# Side-chain preferences of a minibinder for a Chloroflexota nucleotidyltransferase domain

A surface that mixes exposed hydrophobic groups with many charged ones poses a chemical problem: a binder must cover the former without stripping the latter of water and leaving them unpaired. The site considered here, on a polymerase beta nucleotidyltransferase domain-containing protein from Chloroflexota, spreads this mixture over helices, a short strand and loops.

Target sequence: MMRPRFFLPMAERERLLDRLRAQVEREAEVEFATVFGSFLDPELPFADIDVGLGLALGADPERYEIDRAADWSVALGYPVDVVVFTRAPLGLQVQILNGRPLLIRDVERFVELLERTGWEWMHWEPYVRQFLRELLP

Starting minibinder, 92 residues: MTKEEAKYRLVYTFYAGRYVLTITFYGGEPSEELRRAYRDLVRLLVKLEDAFDDSGGKISPEDAIAEFIALAREFARRNGLPVELVVREFRR

All structures and binding outcomes described here are computed predictions, not measurements. Every edit is to the binder, and each design is built on, and compared with, the best design so far.

## R35A, R39P and R91L

In the binder's first helix, R35 contacts target E115, while R39 forms a salt bridge with it and touches target V111. Binder loop residue R91 grazes target E43. The predicted verdict is strongly destabilizing for binding. No reliable pose emerges. Proline may distort the helix as well as remove a charge pair, but the three edits cannot be separated.

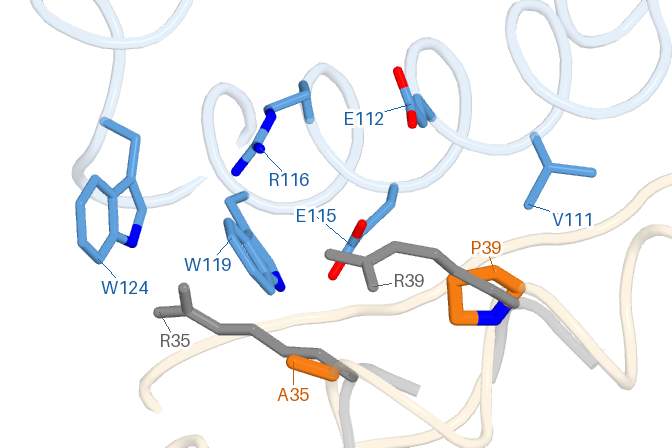
R39P and R35A, laid onto the earlier pose near target V111, E115 and W119, with old side chains gray, new ones orange and target residues blue. In every panel, a dashed line is a polar contact in that particular model; some don't hold up in repeat predictions, and the text doesn't count them.

## R39E

This edit reverses the charge that pairs with target E115. The variant looks like a far worse binder in the prediction, with no dependable pose. Repulsion from this acidic stretch of target helix is a likely cause.

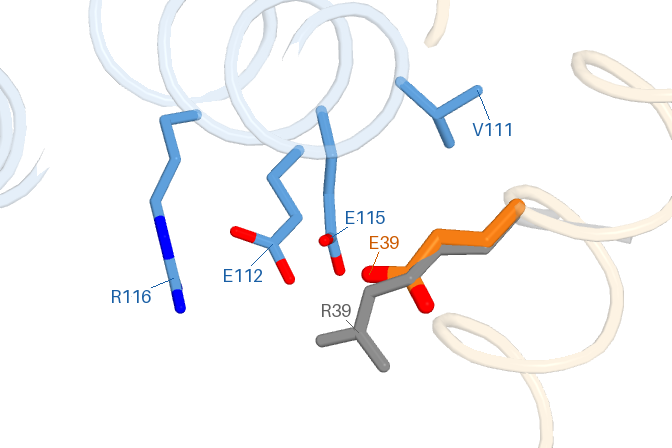
R39E, laid onto the earlier pose near target V111, E112, E115 and R116.

## V46F

Binder V46, in the first helix, rests against target I104. If phenylalanine is introduced, binding is predicted to weaken sharply. The binder cannot be confidently placed, perhaps because the ring is too large for the space.

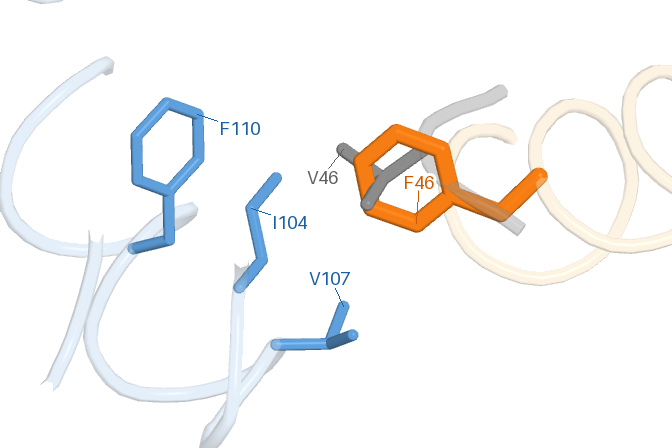
V46F beside target I104, V107 and F110.

## A6S, E49V and R88A

Binder loop residue A6 brushes target M122, helical E49 contacts target P101, and R88, in the third strand, pairs with target D41. Given these edits, the model expects greatly diminished binding. The pose is uncertain, and the lost salt bridge is only one possible cause.

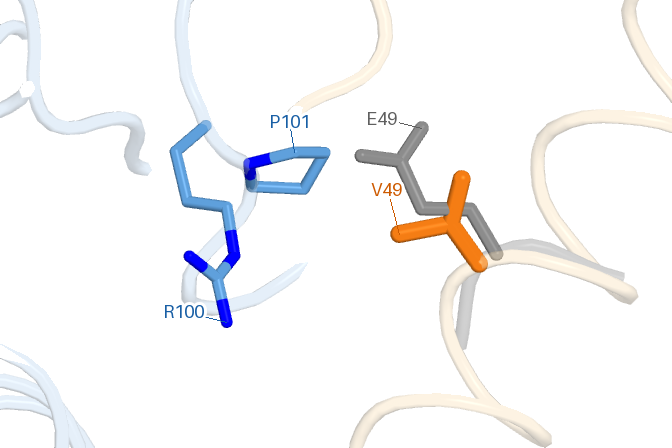
E49V beside target R100 and P101.

## V42L

Binder V42, in the first helix, touches target V111. The computed verdict is stabilizing for binding, and the edit is carried forward. Leucine contacts target V111, L114 and E115, suggesting that its extra length better fills the gap between the helices. Nearby, binder V46 exchanges target I104 for V107, and binder L10 gains target W119.

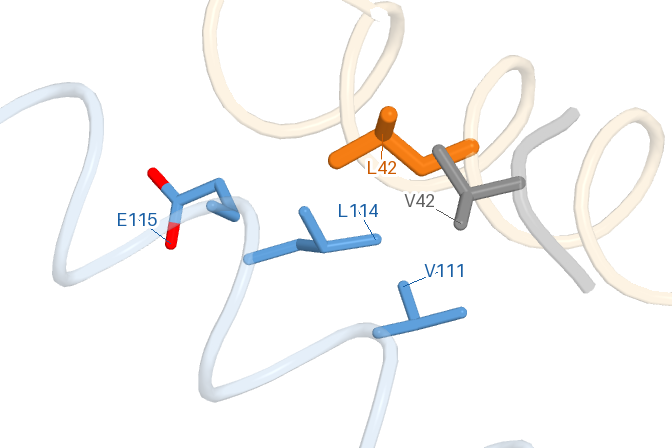
V42L beside target V111, L114 and E115.

## L10A and R35W

Binder L10, in the first strand, and R35 both lie against target W119, with R35 also bridging to target E115. The variant is predicted to bind far worse than the best design so far. It has no reliable pose. Lost hydrophobic cover, a lost charge pair or tryptophan's bulk could each contribute.

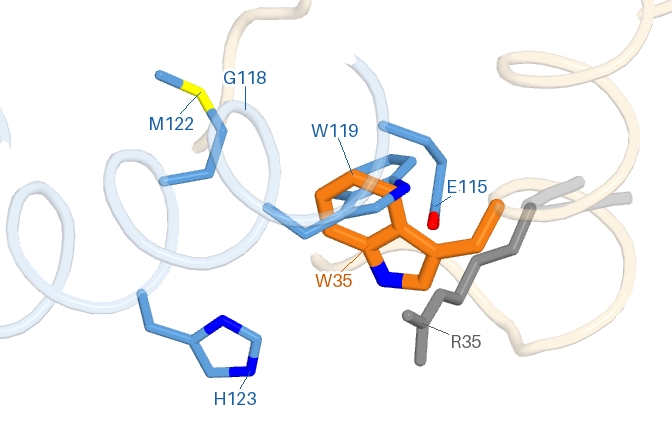
R35W, laid onto the earlier pose near target E115, W119 and M122.

## D53M

Binder D53, late in the first helix, makes only marginal contact with target R100 and P101. If methionine replaces it, binding is expected to improve, and the edit is kept. M53 lies against target R21, P101 and L102. A flexible nonpolar chain probably suits this patch better than a short carboxylate that is costly to dehydrate.

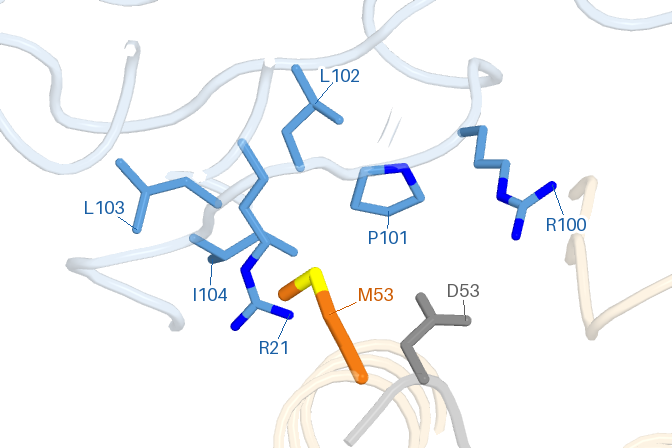
D53M beside target R21, R100, P101 and L102.

## L10Y, T13E and F90M

Binder L10 covers target W119 and M122. On the same strand, T13 contacts target N98 and forms a backbone hydrogen bond to it, while binder loop residue F90 meets target M10, D41 and P42. Given these edits, expected binding is much diminished. Y10 loses target W119, E13 retains only the backbone bond, and M90 trades target M10 for L40. Poorer packing is plausible, though no single edit can be blamed.

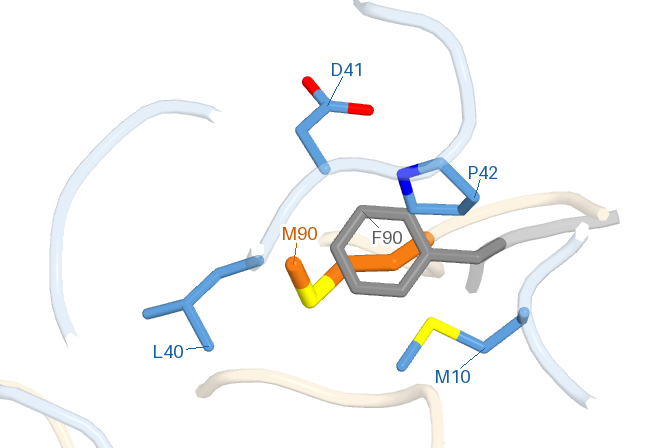
F90M beside target M10, L40, D41 and P42.

## R43M

Binder R43, in the first helix, forms a salt bridge with target E108. The edit is modelled as destabilizing for binding. Methionine touches target E108 and V111, but in this design that packing apparently fails to replace the charge pair.

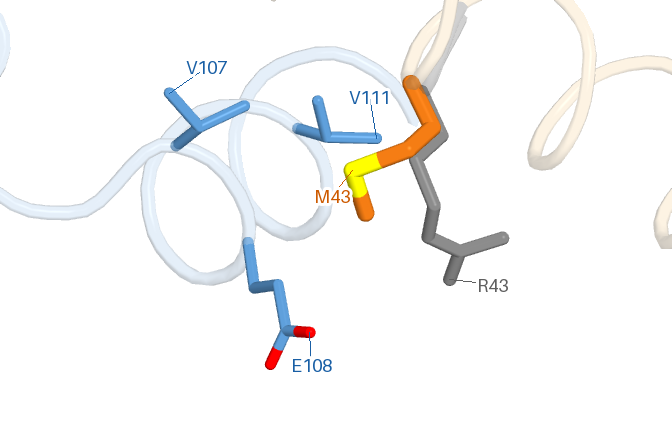
R43M beside target V107, E108 and V111.

## G17S, P30L and K47L

In the binder's loops, G17 skims target M10, E14 and R100, and P30 rests on target W119 and M122. Helical K47 touches target V107. The variant looks like a worse binder to the model. Contacts at positions 17 and 47 are unchanged, but L30 loses target M122, and binder L10 and T13 lose target W119 and N98, respectively. Replacing proline may loosen the loop, although that edit is not isolated.

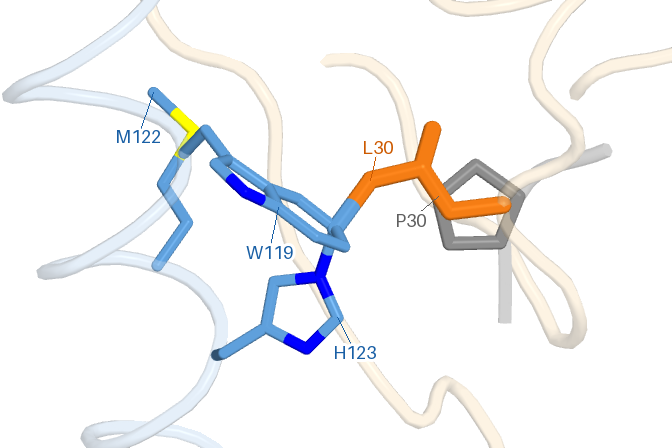
P30L beside target W119, M122 and H123.

## E49R and F90R

Binder E49 contacts target P101, and F90 covers target M10, D41 and P42. If both become arginine, predicted binding weakens greatly. The pose shifts: R49 keeps its contact, R90 scarcely reaches target L40 and D41, and binder Y15 loses target L40 and G99. Removal of the aromatic ring may matter, but the charge reversal at position 49 could too.

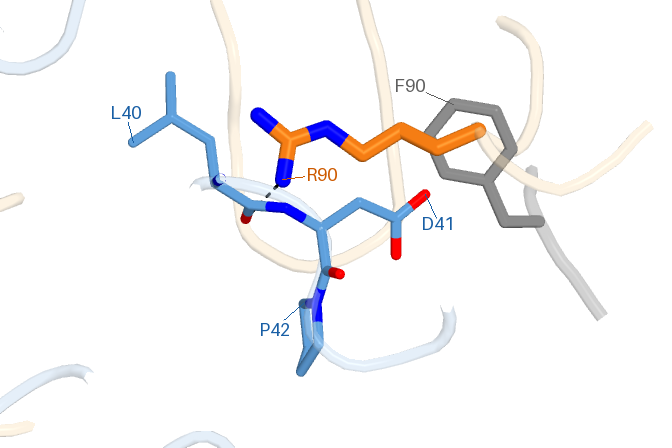
F90R near target L40, D41 and P42, with the old binder laid onto the new pose.

## V11L and R43Y

Binder V11, in the first strand, grazes target N98, while R43 pairs with target E108. Given both edits, the model expects severely diminished binding. No trustworthy pose results. Loss of the salt bridge may be compounded by added bulk at either position.

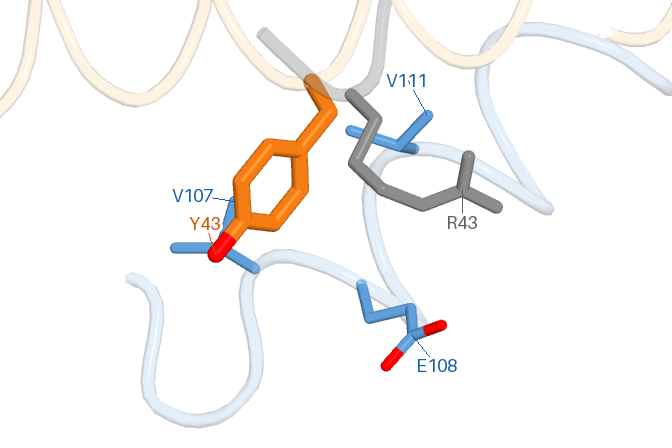
R43Y beside target V107, E108 and V111.

## L10W and E49Q

Binder L10 contacts target W119 and M122, and E49 contacts target P101. The pair is predicted to stabilize binding and is carried forward. Both new residues keep the same partners, while binder Y15 gains a hydrogen bond to the backbone of target N98. These contacts do not reveal which edit helps.

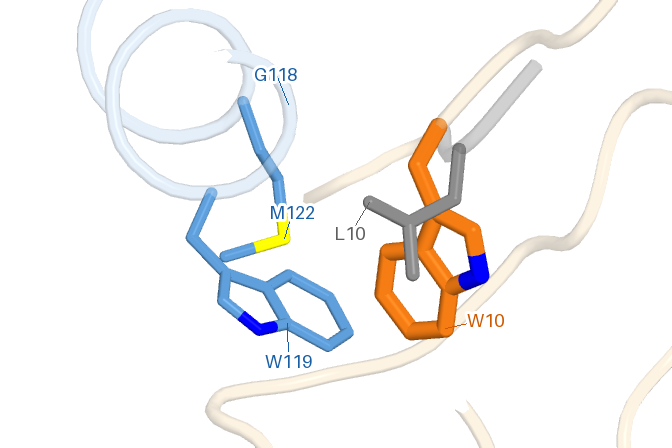
L10W beside target G118, W119 and M122.

## W10L, G27I and F68A

Binder W10 lies against target W119 and M122. Neither G27, in the second strand, nor F68, in the second helix, touches the target steadily. The variant looks like a better binder in the prediction and becomes the best design so far. Restored L10 keeps both partners, I27 reaches target M122, and A68 still has no steady contact. Binder K7 also gains target P126 and Y127. The added hydrophobic cover may help, but credit cannot be divided among the edits.

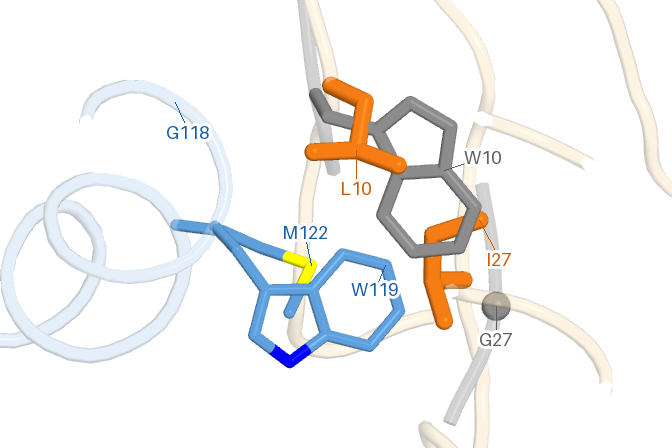
W10L and G27I beside target G118, W119 and M122.

## Y15W

Binder Y15, in the first strand, sits against target L40 and N98 through P101, hydrogen bonding to the N98 backbone. If tryptophan is introduced, computed binding stays about the same, and the edit is not kept. W15 adds a hydrogen bond to the backbone of target G99 but loses packing against N98, suggesting an even exchange.

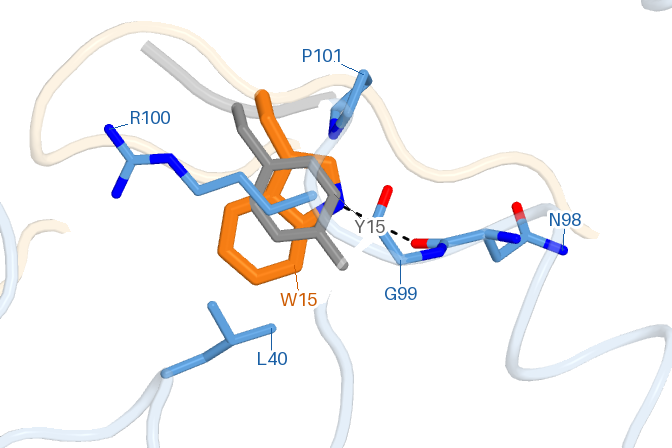
Y15W beside target L40, N98, G99, R100 and P101.

## L10V and R43M

Binder L10 covers target W119 and M122, while R43 touches target V111 and pairs with E108. Given these edits, expected binding is essentially unaltered, and neither is kept. V10 loses target W119, and M43 keeps the packing without the salt bridge. Other changes may compensate: binder I27 moves from target M122 to W119, R9 pairs with target E125, and V11 forms a backbone hydrogen bond to target N98.

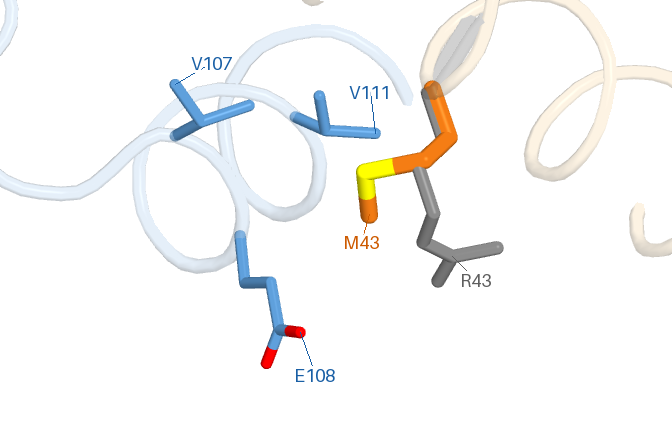
R43M beside target V107, E108 and V111.

## The resulting design and what the target favors

The best design overall is the one produced by W10L, G27I and F68A. It differs from the start by G27I, V42L, E49Q, D53M and F68A, and is predicted to bind far better, with a confidently modelled interface.

Final sequence: MTKEEAKYRLVYTFYAGRYVLTITFYIGEPSEELRRAYRDLLRLLVKLQDAFMDSGGKISPEDAIAEAIALAREFARRNGLPVELVVREFRR

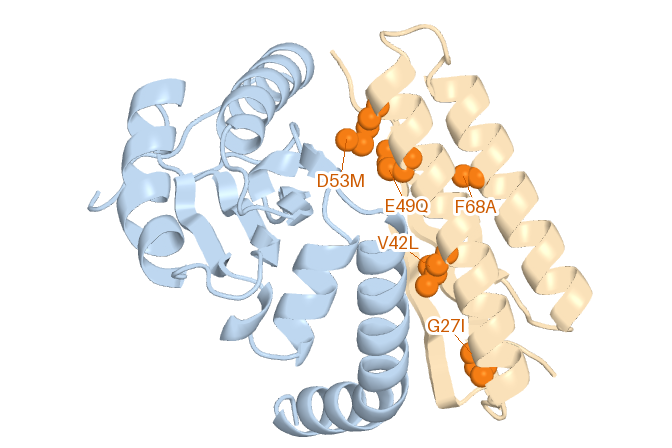
The whole final complex, with the target pale blue, the binder pale orange and side chains that differ from the start as orange spheres.

The predictions favor a binder helix that combines aliphatic packing with positive charge. Single edits support leucine at 42 against target L114, methionine at 53 against target P101 and L102, and arginine over glutamate at 39 near target E115. Arginines at 35 and 43 pair with target E115 and E108, although methionine at 43 is tolerated alongside L10V.

Elsewhere, the predictions accept tyrosine or tryptophan at 15, where each can hydrogen bond to the target backbone. Combined edits suggest, less firmly, keeping binder L10, I27 and P30 as nonpolar cover for target W119 and M122, and F90 against the target's D41 and P42 loop.

The predictions disfavor an acid at 39 and a bulky ring at 46. Proline at 39, alanine or tryptophan at 35, and arginine at 90 also warrant caution, although each appears only alongside other edits.